The starting design was a 63-residue minibinder against L-threonylcarbamoyladenylate synthase from Acidimicrobiia. All structures and binding effects described here were predicted by computation, not measured in a laboratory.

Target sequence: MNLHELIADTLRSGEVVVLPTDTVYGLVANPRSASAMQRLFDLKGRSEGVPIAVLVGSTSDARALVRANDLFDDLAAQHWPGSLTLVADAVDDSLLIGEAQGSLGVRVPDHPLIAAVTSIFGAIAATSANRHGSPTLTQASDVEKEFGGYVDLIVDGGRLDGAPSTVVDVRGSSPIVLREGAISLDHE

Starting binder: MNIINENDFPDDSDDPEALYKFLKKQLKRREENGRTKSFLYKLYKKFADMTLEEFIEYVKKKR

Co-folded model of the target and the binder:
Amino acid sequence: MNLHELIADTLRSGEVVVLPTDTVYGLVANPRSASAMQRLFDLKGRSEGVPIAVLVGSTSDARALVRANDLFDDLAAQHWPGSLTLVADAVDDSLLIGEAQGSLGVRVPDHPLIAAVTSIFGAIAATSANRHGSPTLTQASDVEKEFGGYVDLIVDGGRLDGAPSTVVDVRGSSPIVLREGAISLDHE
Amino acid sequence: MNIINENDFPDDSDDPEALYKFLKKQLKRREENGRTKSFLYKLYKKFADMTLEEFIEYVKKKR
Repeated sequence: MNLHELIADTLRSGEVVVLPTDTVYGLVANPRSASAMQRLFDLKGRSEGVPIAVLVGSTSDARALVRANDLFDDLAAQHWPGSLTLVADAVDDSLLIGEAQGSLGVRVPDHPLIAAVTSIFGAIAATSANRHGSPTLTQASDVEKEFGGYVDLIVDGGRLDGAPSTVVDVRGSSPIVLREGAISLDHE
Repeated sequence: MNIINENDFPDDSDDPEALYKFLKKQLKRREENGRTKSFLYKLYKKFADMTLEEFIEYVKKKR
């Protein structure tokens, strides 16, 4: 048994975990578990009207979840693995990511722990490990202070003080930046 | 308390005794904090209730 297997088994049990990513610490859950996703929304303190993105281990895995177009493929080739979340039309409505009106945000992170966990488990729902409207927490000890009464597994990946991912809607003919983050899209 | 450092997690293929001791430490932390209903508590307790020899045999079979 290794840490990646422990994380995957914890997710399969329907519990929320905290994992480091290439951007910020994330609250992570099984997107196909109603109880896990309800818990994730409760911890974040936001309505299901603001959907949660999923992380996957490869561009091929991301393309399996969405209707990829040329814009999707161009941006994925340029930035993945990396700090870019692409919002596209979902092909699978079994992911319980909130009210997304048929869309899905997906990202392939540049982080070896996330790559290993997604290779074992599949797609994971992830949102920043802070209360909605509050600043991001940069150290596992700060995350533990905020969420340790509610989350039994917090993986310490050191100090994470970078910007969150940039979020881009690629469903139209040109990109629409929904959130400015770690990657700058210079009028693409 | 609930924190596991990625670099400090023992691999059972390299040192199963180190992993056993680590899991017992994690169990103790959860008992001290009253966190005894979670999936991880139950998993750690299953392994901590084995002897070291039983645990080593168990992880060899899972490979």

The binder's short N-terminal strand paired with the target's strand at I154 and D156. Its helices and loops rested against the target's N-terminal stretch, from M1 to E15, while binder R30, R35 and S38 gathered around target D152. Each mutant was compared with the reference, the best design up to that point.

## Mutant 1: position 23

The swap was L to F at position 23, in the binder's first helix, where leucine touched target M1. This mutant was predicted to far outperform the starting design in binding and became the reference. F23 kept M1 and also reached target L6, so the larger ring probably covered this hydrophobic patch more fully.

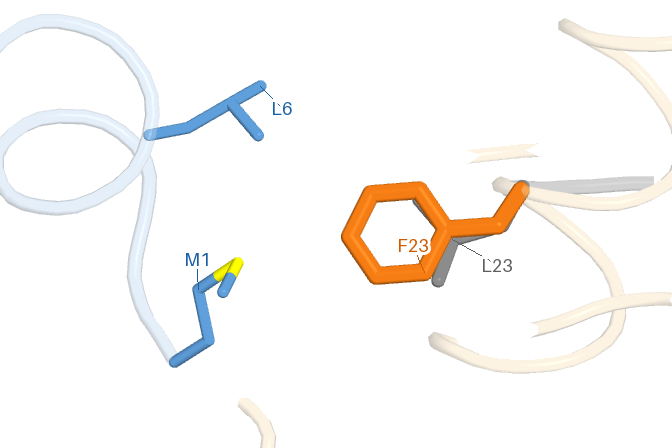
L to F at position 23 beside target M1 and L6, with the old side chain gray, the new one orange and target residues blue. Only one of the repeated predictions is pictured each time, with dashes for its possible hydrogen bonds; the text follows the consensus of the predictions, so the two can differ.

## Mutant 2: positions 4 and 39

This mutant combined I to H at position 4 with F to D at position 39. Strand residue I4 lay against target L153, and F39, in the second helix, covered target D9, T10, S13 and E15. The model suggested that the pair severely hindered recognition. No reliable bound arrangement emerged. Histidine may suit L153 poorly, and aspartate may repel D9 and E15, but their effects could not be separated.

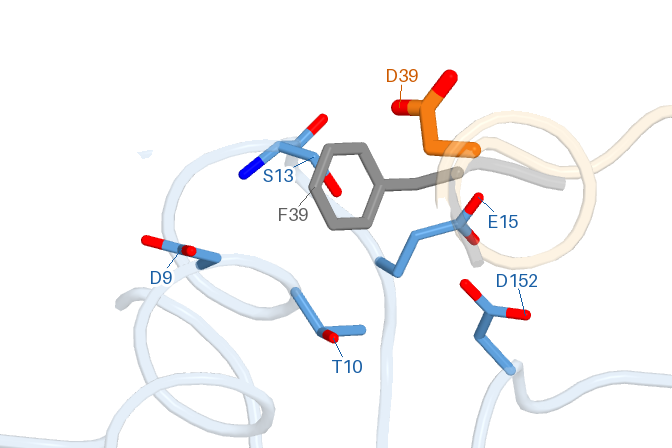
F to D at position 39, laid onto the earlier design's pose, with target D9, T10, S13, E15 and D152.

## Mutant 3: positions 9 and 35

Both swaps fell in loops: F to H at position 9 and R to A at position 35. F9 touched target N2, L3 and L6, while R35 hydrogen-bonded to the backbone of target G148. The result was a predicted loss of affinity. H9 no longer reached L6, A35 held no lasting contact, and binder F23 left target M1. Either swap could have been responsible.

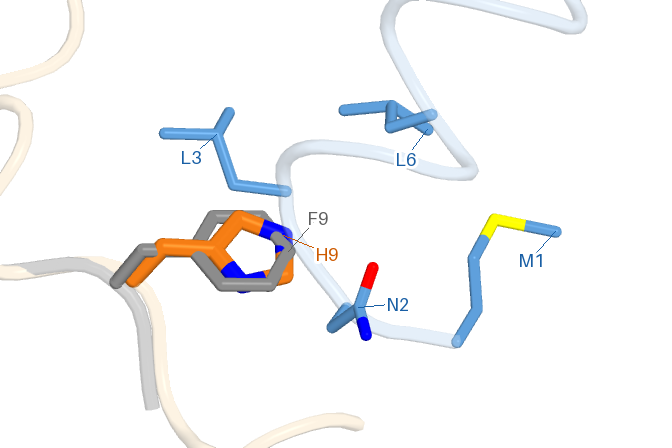
F to H at position 9, with target M1, N2, L3 and L6.

## Mutant 4: position 5

The swap was N to P at position 5, a strand residue that only grazed target D156. It made the modelled binder much less sticky. P5 brushed target L3 and D156, while binder F23, F39 and L40 each lost a contact. Proline restricts the backbone and lacks an amide hydrogen, so it may have disturbed the strand.

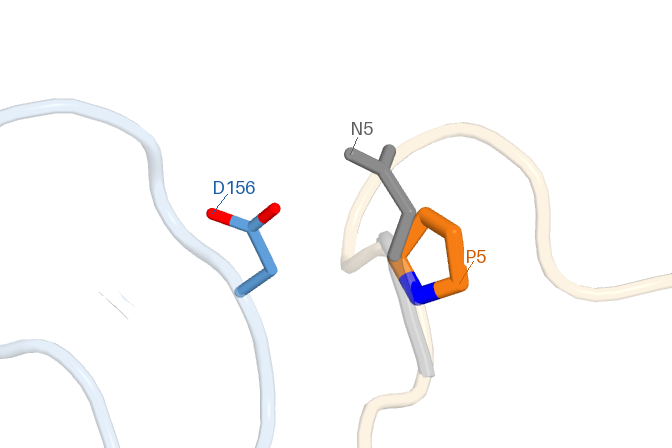
N to P at position 5, beside target D156.

## Mutant 5: positions 6 and 9

Here E to D at position 6 accompanied F to N at position 9. Loop residue E6 skimmed target L3, L113, D156 and their neighbours, while F9 rested on target N2, L3 and L6. Predicted affinity fell steeply, and the model could not place the binder with confidence. Losing a ring beside the target's leucines was a plausible cause, though the shorter acid may also have contributed.

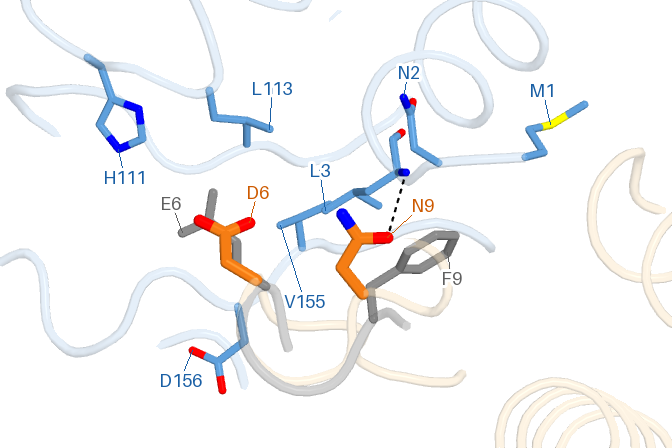
E to D at position 6 and F to N at position 9, with target M1, N2, L3, H111, L113, V155 and D156.

## Mutant 6: position 39

The swap was F to Y at position 39, where the ring lay across target D9, T10, S13 and E15. The mutant roughly matched the reference in predicted binding and was not kept. Y39 retained those contacts and added a backbone-mediated hydrogen bond with target D152. This polar surface apparently accepted a hydroxyl without rewarding it.

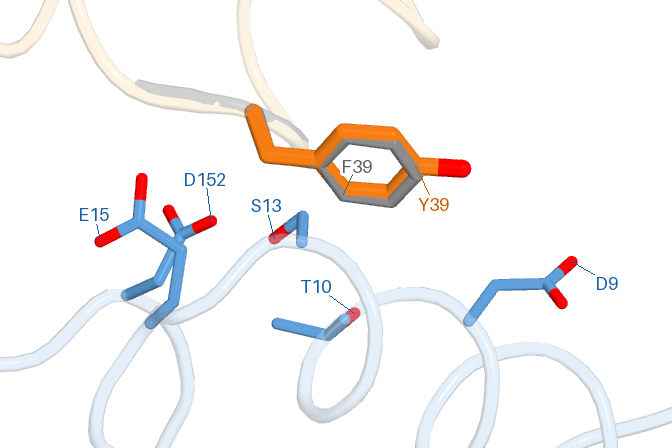
F to Y at position 39, with target D9, T10, S13, E15 and D152.

## Mutant 7: position 23

Next came F to M at position 23, replacing the ring that bridged target M1 and L6. The model suggested that this hindered recognition. M23 touched only M1, as leucine had. Hydrophobicity alone seemed insufficient without the shape to span both residues.

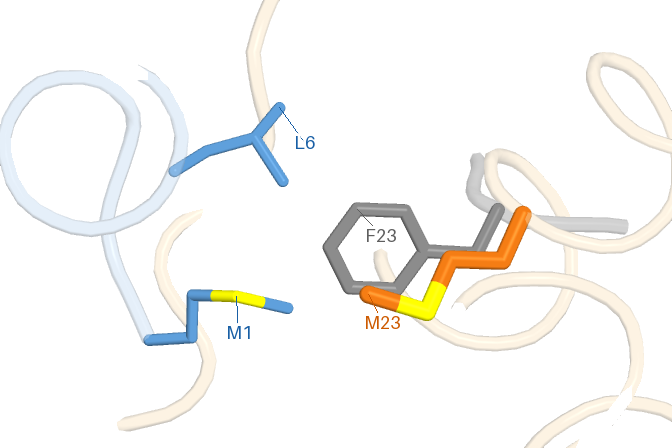
F to M at position 23, with target M1 and L6.

## Mutant 8: position 4

The swap was I to A at position 4, which packed against target L153 and made backbone hydrogen bonds with I154 and D156. A large loss of affinity was predicted. A4 sat against target D152, L153 and I154 but lost the bond to D156, and binder N2 lost its bonds to target G148 and V151. Isoleucine's branched, strand-favoring side chain had probably held the pairing in place.

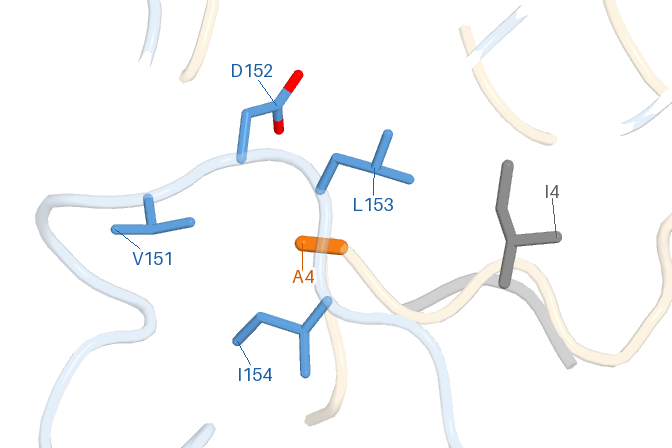
I to A at position 4, with the old binder laid onto the new pose, near target V151, D152, L153 and I154.

## Mutant 9: positions 23 and 40

This mutant paired F to L at position 23 with L to D at position 40. F23 spanned target M1 and L6, while L40, in the second helix, nestled among target L6, T10, D152 and L153. The modelled binder became far less sticky and had no dependable placement. Aspartate would put a charge among leucines and beside D152, but undoing the first swap could itself explain a large loss.

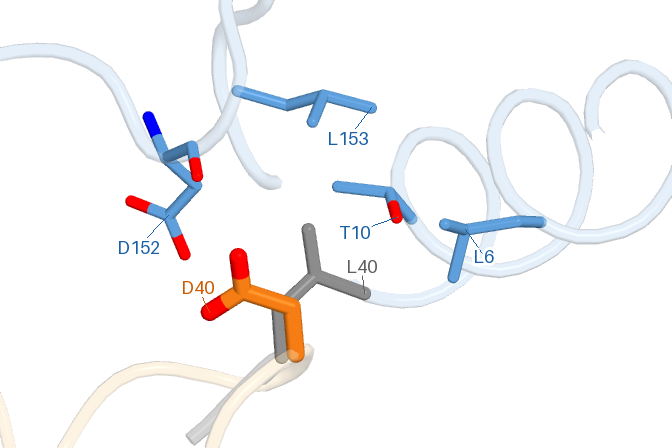
L to D at position 40, with target L6, T10, D152 and L153.

## Mutant 10: positions 5 and 23

Here N to D at position 5 joined F to L at position 23. N5 lightly touched target D156, and F23 contacted target M1 and L6. Computed affinity dropped sharply. D5 brought a negative charge close to D156, and L23 no longer reached L6. Repulsion was plausible, but its cost could not be separated from that of losing the ring.

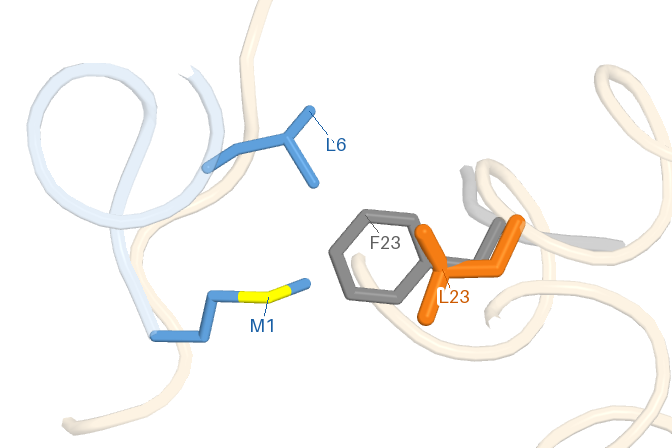
F to L at position 23, with target M1 and L6.

## Mutant 11: positions 19 and 40

The swaps were L to I at both positions 19 and 40. L19, in the first helix, grazed target M1, and L40 sat among target L6, T10, D152 and L153. The mutant was predicted to bind far more weakly than the reference. I19 still grazed M1, but I40 lost T10 and the backbone hydrogen bond with D152. Binder R30 and S38 also lost their salt bridge and hydrogen bond, respectively, to the D152 side chain. Branching near the backbone may have fitted poorly at either helical position.

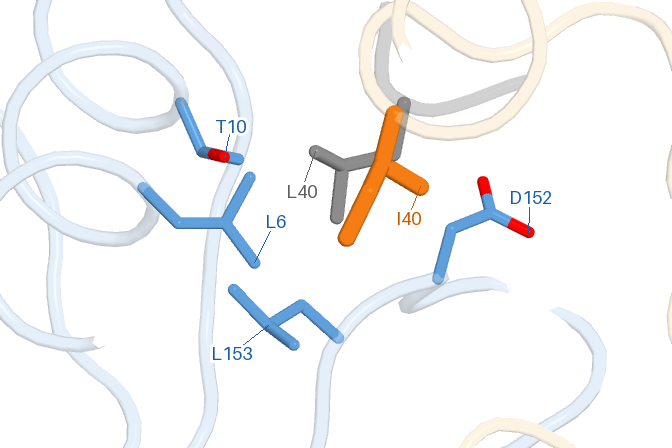
L to I at position 40, with target L6, T10, D152 and L153.

## Mutant 12: position 5

The swap was N to M at position 5, at the edge of target D156. The model suggested that it greatly hindered recognition. M5 packed against D156, while binder F39 lost its packing on target E15 and L40 lost T10. These shifts did not clearly explain so large an effect, although methionine is a poor partner for a carboxylate.

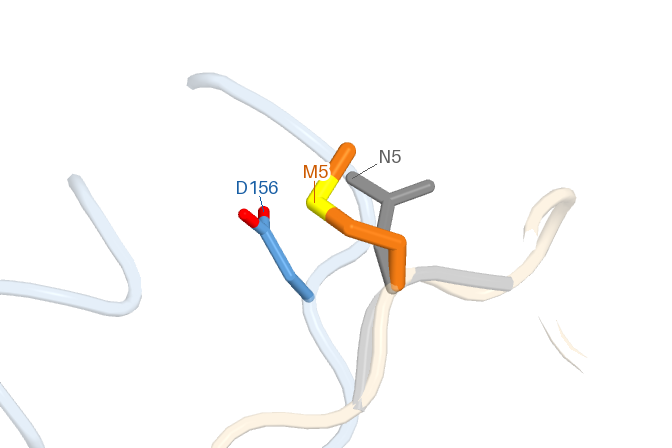
N to M at position 5, beside target D156.

## Mutant 13: positions 6 and 35

This mutant combined E to I at position 6 with R to H at position 35. E6 made only glancing contacts around target L113 and D156, and R35 hydrogen-bonded to the backbone of target G148. A gain in affinity was predicted, and the mutant became the reference. I6 packed against L113 and formed a backbone hydrogen bond with D156, binder N5 also bonded to D156, and H35 merely brushed G148. Replacing an acid near D156 with a hydrophobic, strand-favoring residue may have extended the pairing, but neither swap was tested alone.

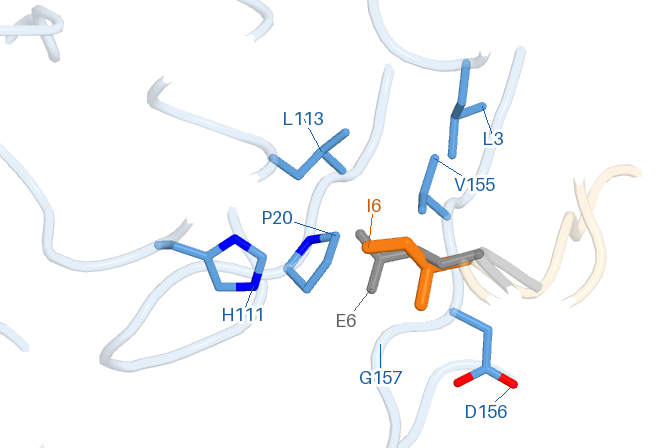
E to I at position 6, with target L3, P20, H111, L113, V155, D156 and G157.

## Mutant 14: positions 23 and 39

The swaps were F to Y at position 23 and F to W at position 39. F23 bridged target M1 and L6, and F39 covered target D9, T10, S13 and E15. Together they left the modelled binder less sticky. Y23 lost M1, while W39 kept its packing but lost a backbone hydrogen bond with target D152. Either larger side chain may have fitted less well.

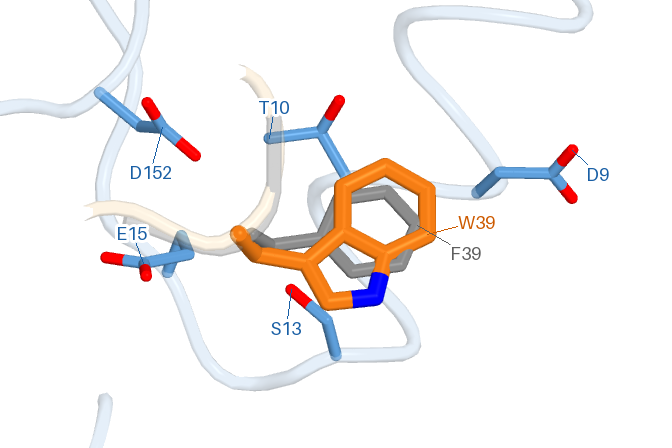
F to W at position 39, with target D9, T10, S13, E15 and D152.

## Mutant 15: position 3

The swap was I to V at position 3, a strand residue touching target A140, E144 and I154. Predicted affinity was essentially preserved, and the reference stayed. V3 lost A140 but kept the others, and binder K62 gained a salt bridge with target D9. The smaller branched residue seemed sufficient here.

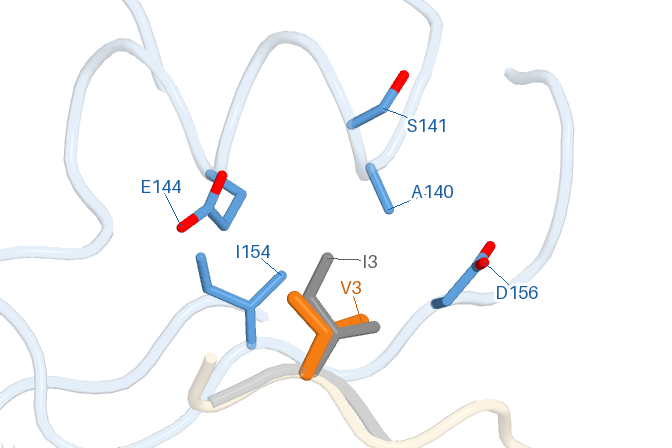
I to V at position 3, with target A140, S141, E144, I154 and D156.

## What the predictions favored

The best design was mutant 13, carrying L to F at position 23, E to I at position 6 and R to H at position 35. It was predicted to bind far better than the start.

Final binder: MNIININDFPDDSDDPEALYKFFKKQLKRREENGHTKSFLYKLYKKFADMTLEEFIEYVKKKR

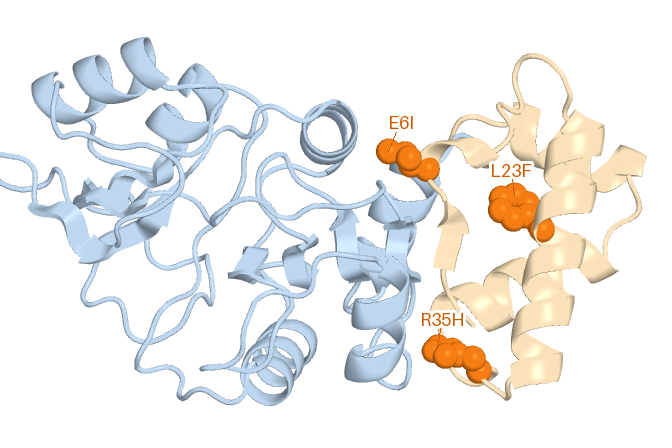
The final complex, with the target pale blue, the binder pale orange and side chains that differ from the start as orange spheres.

The predictions favored a binder strand paired with target I154 and D156, with isoleucine or valine at position 3, isoleucine at 4 and asparagine at 5. Isoleucine at 6, against target L113, was favored in combination with histidine at 35. On the target's N-terminal stretch, they favored phenylalanine at binder position 23, spanning M1 and L6, and phenylalanine or tyrosine at 39. Phenylalanine at 9 and leucine at 40 appeared worth keeping, although both were changed only alongside other swaps.

The predictions disfavored alanine at binder position 4, proline or methionine at 5, and leucine or methionine at 23. Less certainly, since the evidence came from paired swaps, they argued against placing aspartate beside the target's acidic D9, E15, D152 and D156.